The target was a PucR C-terminal helix-turn-helix domain-containing protein from Streptococcus ictaluri, possibly just one domain of it: MFVFDLAERVDDDILSKVDAIYSDYYETLIVFAKENSNYLRTSQKLHIHRNTLSYRLNRIKEETGLDPCLWYQLTRLLYYFSLSYLK

The starting binder was an antibody Fv: VH: EVQLVESGGGLVQPGGSLRLSCAASGFELEYHNMVWVRQAPGKGLEWVAFILAFPDSSYYADTMKGRFTISRDNSKNTLYLQMNSLRAEDTAVYYCTRDNLSYGYYDVWGQGTLVTVSS VL: DIQMTQSPSSLSASVGDRVTITCSASSSVSYVYWYQQKPGKSPKPWIYRTSNLVSGVPSRFSGSGSGTDFTLTISSLQPEDFATYYCQHRRSIPYTFGQGTKVEIK

The two are predicted to dock like this:
């Protein structure tokens, strides 16, 4: 199932928050999702320390209100980040 | 060193098919959005297609839909453009390029491969 | 599709001149991206998100604009600035480029 095939009402408040941080975190979210939320593999693929990864994931949660460590919320994050990327 | 190298261009007759390859080194294609851009001789840049890292979805300019297919083989770290039903107006240098996810510009470009569609 | 129209299509200017290139979108876009291309070479990213210089781009270059109207400015043209400049939007697919502006030095 593709994330873009999900019927979801766009929350403009969330989209606005994602637009503000998109460029800092989109790669981090893509790699995190593709590595099945594994911190070690994600940090290795990104060439960063796990503490840096934890910081980035916390910043996403703080800025958007969506926690990338929760599977459904990670799916919503990817949806909103892709909307910002495709803009 | 991060590098993209296109190959597979050449002379083909109208209605023919050609597959372009783009070999990546210094980074893993799997984690990046990848783009094909073309440039007809003496003309400007034209966006052709892209493929997302996640989900693995492809999107095309309207004039290429149904004729061109972008794909990748992550085990070979190679991006492809399958071009079918070629027309004279498809004559161009074809570039593969990497979409920089942080800044939104195309940060790595190959040198291009020339496709000539002529009888 | 959003069309990007650059003006002028070409220009000739002297070293030291101030040069302005415009890029107009057929409908509102969030940002434009500028690329420099020299003959026989692949394009290089030049300005991103309207006004930010890509690393290594000389400070004589600047970008500005919003909505539908955007500019690239060279404050004091240098011989190495001879190139074609392209703007691009990323508002919606396809991410079309402008037709290009060729800068020639007299």
């Amino acid at each position: 199932m593709f994330v873009f095939d999900l019927a979801e009402r766009v929350d403009d408040d969330i989209l606005s928050k994602v637009d503000a941080i998109y460029s800092d975190y989109y790669e981090t979210l893509i790699v995190f999702a593709k590595e099945n939320s594994n911190y070690l593999r994600t940090s290795q693929k990104l060439h960063i320390h796990r503490n840096t990864l934890s910081y980035r994931l916390n910043r996403i949660k703080e800025e958007t209100g969506l926690d990338p460590c929760l599977w459904y919320q990670l799916t919503r994050l990817l949806y909103y980040f892709s909307l910002s990327y495709l803009k | 060193e991060v590098q993209l190298v296109e190959s597979g261009g050449g002379l083909v007759q109208p209605g023919g098919s050609l597959r372009l390859s783009c070999a990546a080194s210094g980074f893993e294609l799997e984690y990046h959005n990848m783009v094909w851009v073309r440039q007809a001789p003496g003309k400007g840049l034209e966006w052709v297609a892209f493929i997302l890292a996640f989900p693995d979805s492809s999107y095309y300019a309207d004039t290429m839909k149904g004729r061109f297919t972008i794909s990748r083989d992550n085990s070979k770290n190679t991006l492809y453009l399958q071009m079918n039903s070629l027309r004279a107006e498809d004559t161009a240098v074809y570039y593969c390029t990497r979409d920089n996810l942080s800044y939104g510009y195309y940060d790595v470009w190959g040198q291009g491969t020339l496709v000539t569609v002529s009888s | 599709d959003i069309q990007m129209t650059q003006s002028p299509s070409s220009l000739s200017a002297s070293v030291g001149d101030r040069v302005t290139i415009t890029c107009s979108a057929s409908s509102s876009v969030s940002y434009v991206y500028w690329y420099q291309q020299k003959p026989g070479k692949s394009p290089k990213p030049w300005i991103y998100r309207t006004s930010n210089l890509v690393s290594g781009v000389p400070s004589r270059f600047s970008g500005s604009g919003s909505g539908t109207d955007f500019t690239l400015t060279i404050s004091s043209l240098q011989p190495e600035d001879f190139a074609t400049y392209y703007c691009q939007h990323r508002r919606s697919i396809p991410y079309t480029f402008g037709q290009g502006t060729k800068v020639e030095i007299k």

The site was mostly helical, comprising target Y22, S23, Y26, E27, I30, V31, K34, E35, K45, T75, L78, S82, Y85 and L86, plus K87 in a loop. Binder residues carry the prefix VH or VL and are numbered sequentially along each chain; unprefixed residues are the target's.

All structures and binding effects here were inferred by computation, not observed. Each mutant was built on and compared with the best design so far, called the parent. The first parent could not be placed on the target with confidence.

## Mutant 1: VL 49

According to the model, VL R49->Q likely had little effect on binding. The substitution replaced a positive CDR-L2 side chain with a shorter, neutral amide. Neither version had a reliable pose, so there were no contacts to compare, and the arginine stayed.

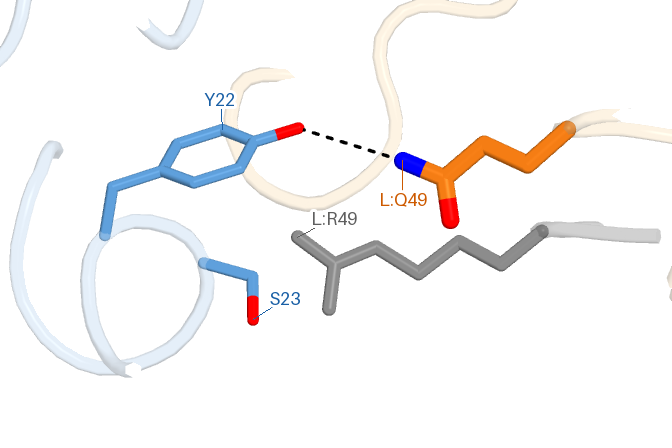
VL R49->Q near target Y22 and S23, with the old side chain in gray, the new one in orange and target residues in blue. In every panel, a dashed line is a polar contact in that particular model; the text follows the consensus of the predictions, so the two can differ.

## Mutant 2: VH 52

Predicted affinity improved after VH L52->Y. The complex now had a well-defined pose, in which this CDR-H2 tyrosine lay against L86. Its ring probably offered that nonpolar side chain a broader surface than leucine could. This mutant became the parent.

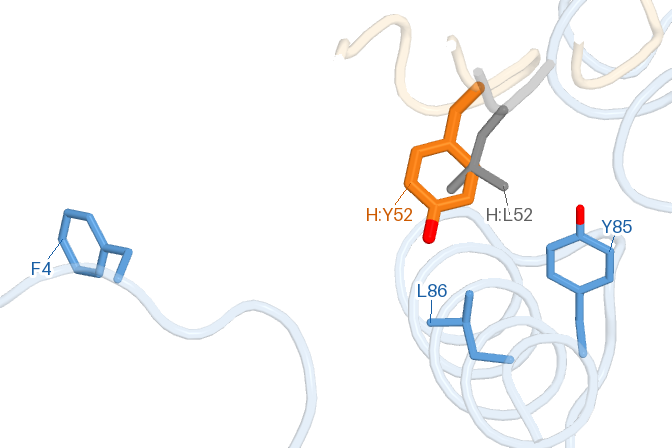
VH L52->Y with target F4, Y85 and L86.

## Mutant 3: VH 102 and 103

The pairing of VH S102->P and VH Y103->I was predicted to be far worse than the parent. Both original CDR-H3 residues had rested on S23, and the serine had also hydrogen-bonded to its backbone. Proline cannot donate a hydrogen bond and restricts the loop, while isoleucine lacks a flat ring. Either could explain why the pose became uncertain, and the pair was discarded.

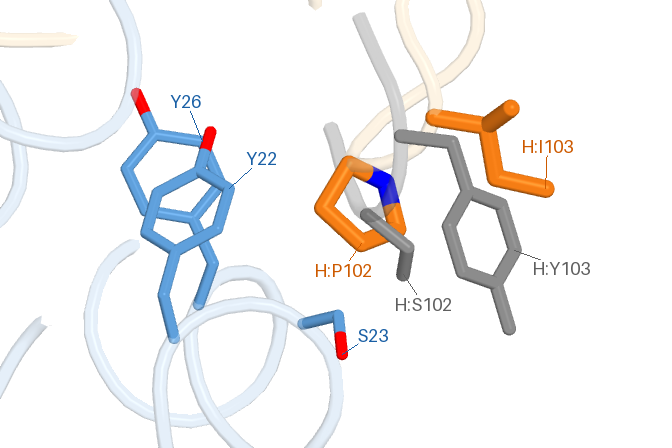
VH S102->P and VH Y103->I with target Y22, S23 and Y26.

## Mutant 4: VH 104

With VH G104->N, the binder was expected to bind worse. The CDR-H3 glycine had only grazed Y85, and the mutant had no dependable pose. An added side chain may have been hard to accommodate in this parent, though the contacts gave no clear cause. The parent was unchanged.

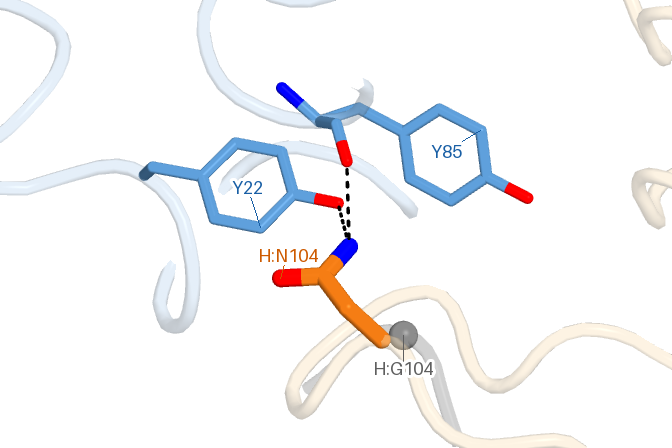
VH G104->N with target Y22 and Y85.

## Mutant 5: VL 93

VL I93->L made a worse binder in the prediction and was dropped. This CDR-L3 isoleucine had no consistent contact with the target, yet moving its branch point left the pose unresolved. The contacts did not explain this; an effect on loop shape was one possibility.

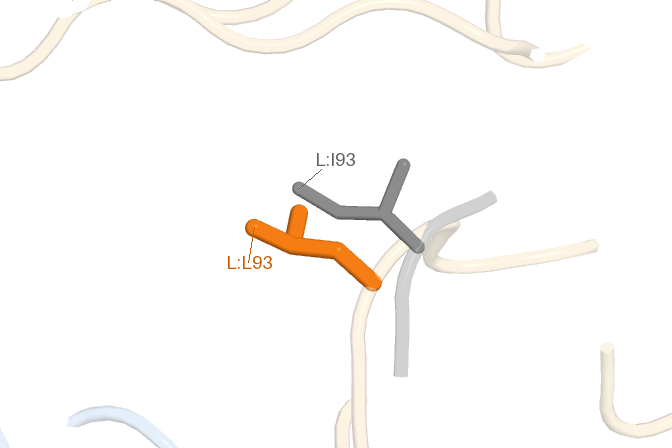
VL I93->L, with no target residue close enough to be drawn.

## Mutant 6: VH 104 and VL 95

The model suggested that VH G104->N together with VL Y95->W enhanced binding. In CDR-L3, the tyrosine had only brushed L86, whereas the larger tryptophan packed against both Y85 and L86. VH N104 hydrogen-bonded to Y22, replacing the glycine's faint contact with Y85.

The surroundings shifted too. VH Y52 gained packing on S82 and Y85 and a hydrogen bond to the S82 backbone. Hydrogen bonds from VH N33 to Y85 and from VL R49 to the S84 backbone were lost, as was the packing of VL Y31 on K87.

Since the asparagine alone had been unfavorable, the tryptophan made the difference between mutants 4 and 6. It was never tried alone, however, so whether the asparagine helped beside it remained open. Both were carried forward.

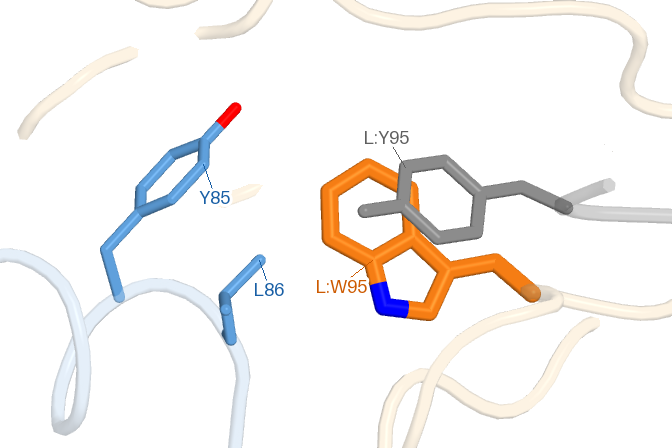
VL Y95->W with target Y85 and L86.

## Mutant 7: VH 31 and 33

Computed affinity fell sharply after VH Y31->W and VH N33->Y, both in CDR-H1. VH Y31 had packed against V31, K34 and K45 and hydrogen-bonded to E35. VH N33 had hydrogen-bonded to Y26 while touching Y85. Two bulkier side chains may have crowded the interface and disrupted those bonds, but their effects could not be separated. No reliable pose remained, and neither was kept.

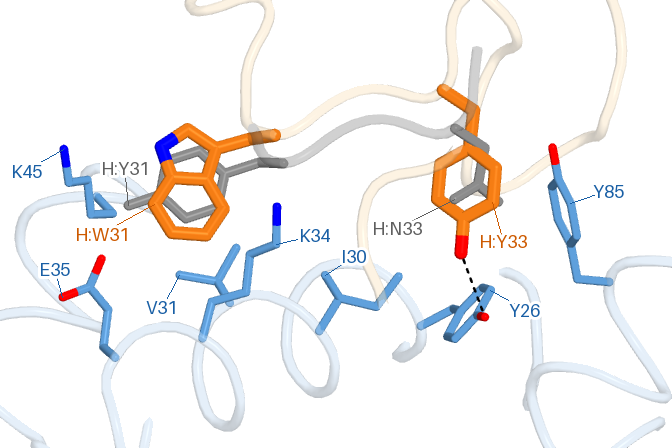
VH Y31->W and VH N33->Y with target Y26, I30, V31, K34, E35, K45 and Y85.

## Mutant 8: VH 33 and 50

Set against the parent, VH N33->L with VH F50->D came out far worse in the model. Leucine could not reproduce the asparagine's hydrogen bond to Y26, and aspartate put a charge where the CDR-H2 phenylalanine had packed on Y85. Burying a carboxylate without a partner is costly, although either substitution might have caused the loss of a defined pose. Both were rejected.

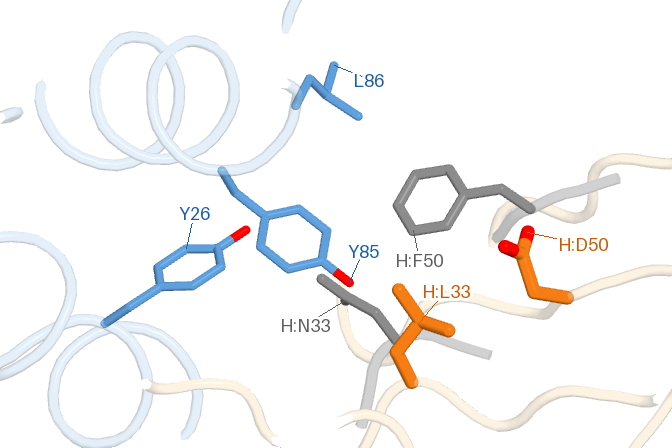
VH N33->L and VH F50->D with target Y26, Y85 and L86.

## Mutant 9: VL 90

As for VL R90->T, predicted binding ended up much weaker. The CDR-L3 arginine had made only light contact with Y85, L86 and K87, too little to account readily for the mutant's uncertain pose. Its reach or positive charge may have mattered near the target's C-terminus, and threonine offered neither. The arginine was retained.

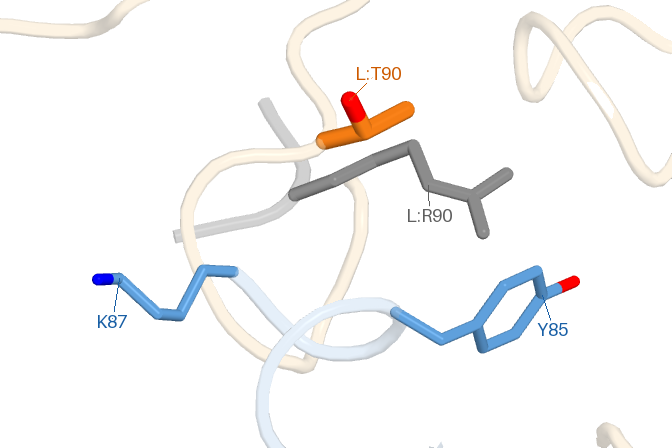
VL R90->T with target Y85 and K87.

## Mutant 10: VH 52 and 54

VH Y52->Q with VH F54->M brought little change in predicted binding. The glutamine hydrogen-bonded to S82 but gave up the tyrosine's packing on S82, Y85 and L86. The methionine kept the phenylalanine's contacts with K34 and L78, exchanged A33 for I30, and used its backbone to hydrogen-bond to Y26.

Elsewhere, VH N33 gained a hydrogen bond to Y85 and VL R49 one to Y22. VH D99 and VL W95 stopped packing on Y85, and VH L101 lost a backbone hydrogen bond to Y22. Gains and losses apparently balanced in CDR-H2 and beyond, and the parent stayed.

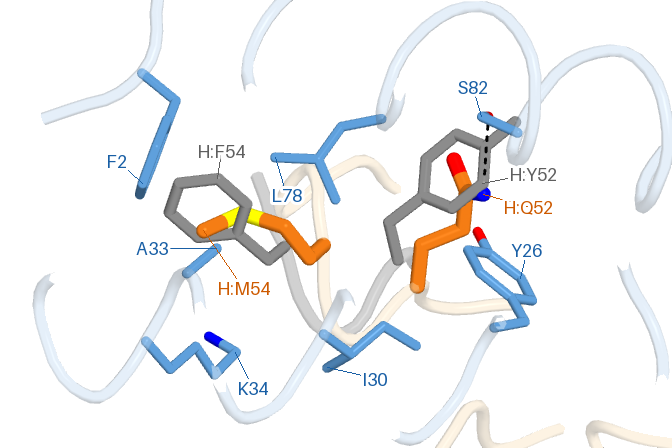
VH Y52->Q and VH F54->M with target F2, Y26, I30, A33, K34, L78 and S82.

## Mutant 11: VH 59

By the model's account, VH Y59->R greatly enhanced binding. This CDR-H2 position was peripheral: the tyrosine had skimmed F4, and the arginine only skimmed L86. Farther away, the VH S102 backbone and VL R49 both gained hydrogen bonds to S23. A subtle reseating of the Fv or longer-range electrostatics may have contributed, but the arginine's own contacts did not explain so large a gain. This mutant became the parent.

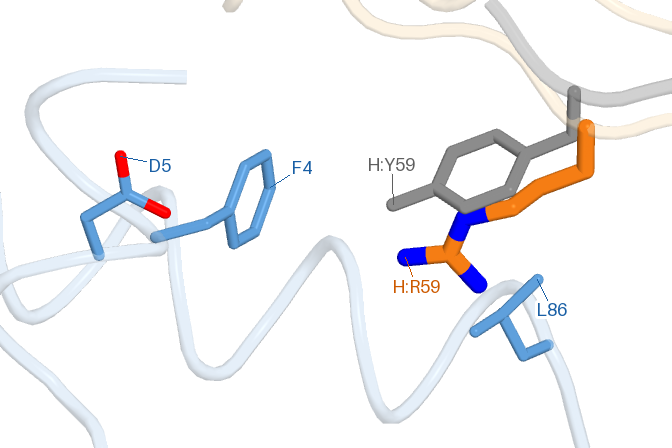
VH Y59->R with target F4, D5 and L86.

## Mutant 12: VH 30 and 32

Modelled affinity rose after VH E30->D and VH H32->Y in CDR-H1. The glutamate had scarcely met K34, whereas the shorter aspartate packed against it and formed a salt bridge. The histidine had made no regular contact, and the tyrosine just reached E27. A better-placed negative charge was the more obvious explanation, but neither substitution was tested alone. Both were kept.

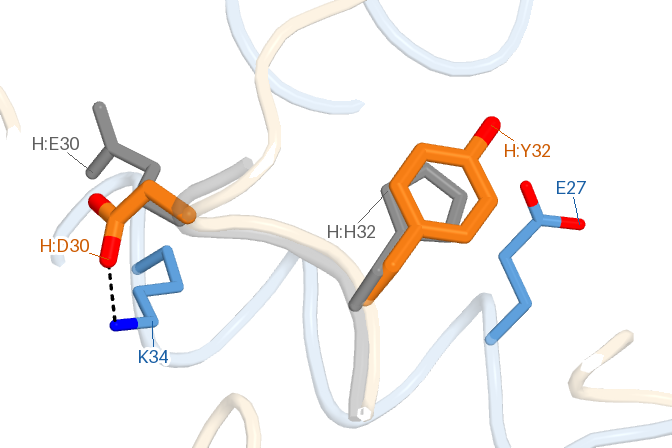
VH E30->D and VH H32->Y with target E27 and K34.

## Mutant 13: VH 31

Compared with the parent, VH Y31->P was predicted to be far worse. It removed the ring that lay against V31, K34 and K45 and the hydroxyl available to E35. Proline may also have distorted CDR-H1. The mutant could not be placed reliably and was set aside.

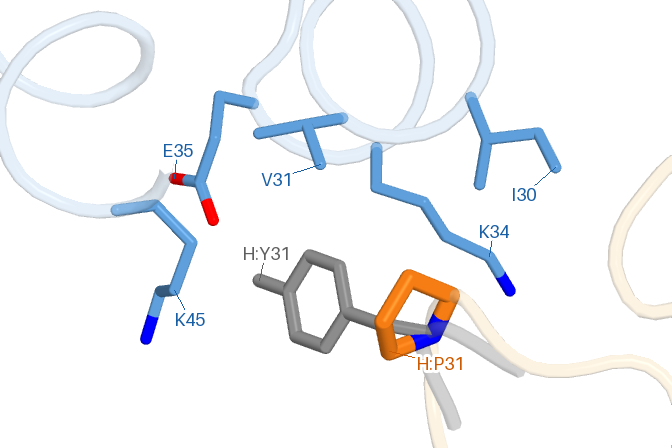
VH Y31->P, laid onto the parent's pose, with target I30, V31, K34, E35 and K45.

## Mutant 14: VH 99

With VH D99->T, the binder was expected to bind better. Both CDR-H3 side chains packed on Y85 and hydrogen-bonded to it. Threonine did so without a charge, plausibly lowering the cost of shedding water at the interface.

VH Y103 gained packing on S23, and VH N104 on Y85. The gain came despite VH E28 approaching the like-charged E35 and the loss of three contacts: VH Y31 with K45, VH F54 with K34, and the hydrogen bond from VH N33 to Y26. The threonine was carried forward.

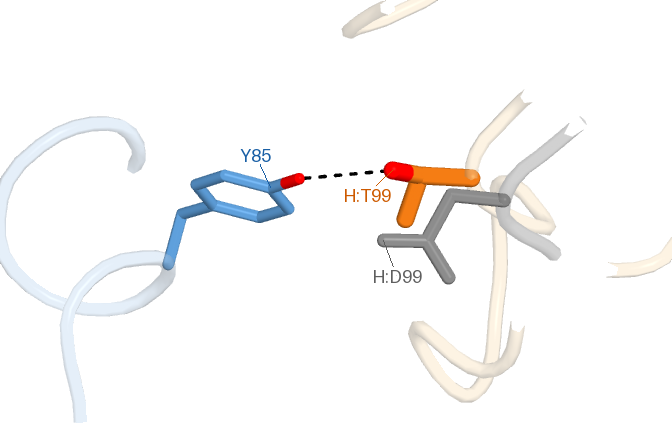
VH D99->T with target Y85.

## Mutant 15: VH 31

VH Y31->Q gave a much poorer binder in the prediction. The tyrosine had still been packing on V31 and K34 and hydrogen-bonding to E35. Glutamine could in principle donate a similar bond, yet no trustworthy pose emerged, suggesting that the ring's surface and reach mattered too. The tyrosine stayed.

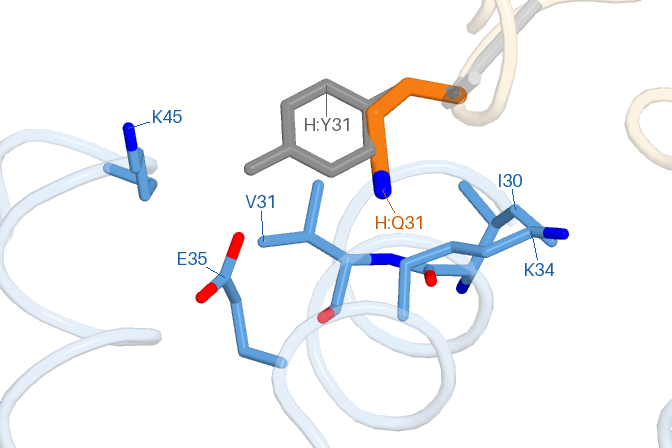
VH Y31->Q, laid onto the parent's pose, with target I30, V31, K34, E35 and K45.

## Mutant 16: VH 31

The model indicated that VH Y31->D severely diminished binding. Aspartate was too short to replace the packing on V31 and K34, and it put a negative charge where the tyrosine had bonded to E35. Repulsion may have added to the damage, but the neutral replacements had also fared badly, so loss of the tyrosine was the common thread. The pose was again uncertain, and the substitution was dropped.

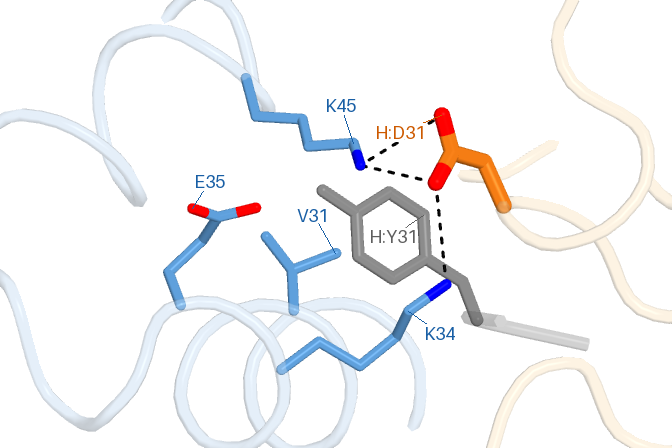
VH Y31->D with target V31, K34, E35 and K45.

## Mutant 17: VH 99

Predicted affinity was greatly reduced after VH T99->L, which was not adopted. Aspartate and threonine had both been small and able to hydrogen-bond to Y85. Leucine was bulkier and had no polar group, so crowding or the missing bond could explain the absence of a settled pose.

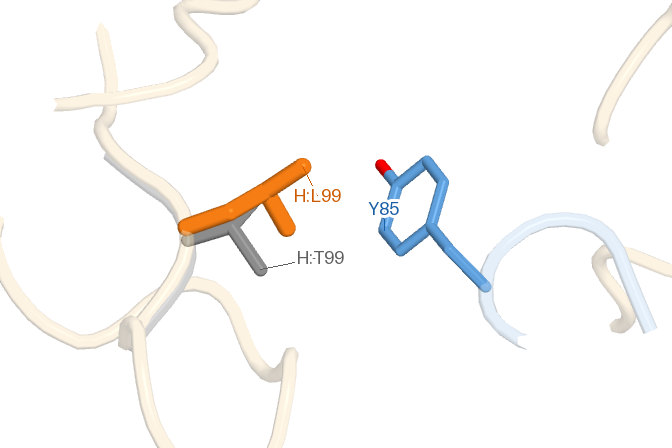
VH T99->L with target Y85.

## What the predictions favored

The best design was mutant 14, predicted to bind far better than the start and with a confidently modelled interface. It carried VH E30->D, H32->Y, L52->Y, Y59->R, D99->T and G104->N, together with VL Y95->W.

Its sequence was: VH: EVQLVESGGGLVQPGGSLRLSCAASGFELDYYNMVWVRQAPGKGLEWVAFIYAFPDSSRYADTMKGRFTISRDNSKNTLYLQMNSLRAEDTAVYYCTRTNLSYNYYDVWGQGTLVTVSS VL: DIQMTQSPSSLSASVGDRVTITCSASSSVSYVYWYQQKPGKSPKPWIYRTSNLVSGVPSRFSGSGSGTDFTLTISSLQPEDFATYYCQHRRSIPWTFGQGTKVEIK

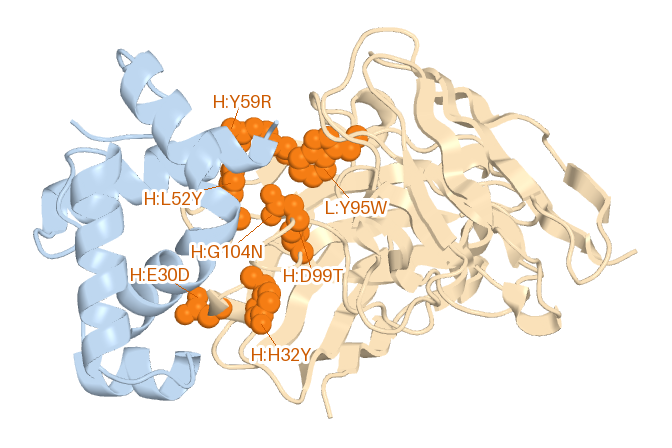
The whole final complex, with the target in pale blue, the binder in pale orange and side chains that differ from the start as orange spheres.

Target Y85 and L86 formed the hub of the interface. The predictions favored aromatic side chains around them at VH F50, VH Y52 and VL W95, although glutamine at VH 52 was tolerated alongside methionine at VH 54. Y85 was also best served by a small, neutral hydrogen-bonding partner at VH 99, and by the long VL R90, which bonded to its backbone in the final model.

On the helix bearing V31, K34 and E35, the predictions favored tyrosine at VH 31, combining packing with a hydrogen bond, and a design with aspartate at VH 30 to pair with K34. CDR-H3 residues VH 101 to 104 covered Y22, S23, Y26 and E27, with the asparagine at VH 104 accepted only in the company of VL W95. Arginine at VH 59 was strongly favored, for reasons that remained unclear.

The changes to avoid, on these predictions, were replacing the tyrosine at VH 31, placing leucine at VH 99 or VL 93, and shortening VL R90 to threonine. The tested pairs that altered VH N33, VH F50 or the CDR-H3 residues facing S23 were also strongly disfavored, though no single member of those pairs could be blamed.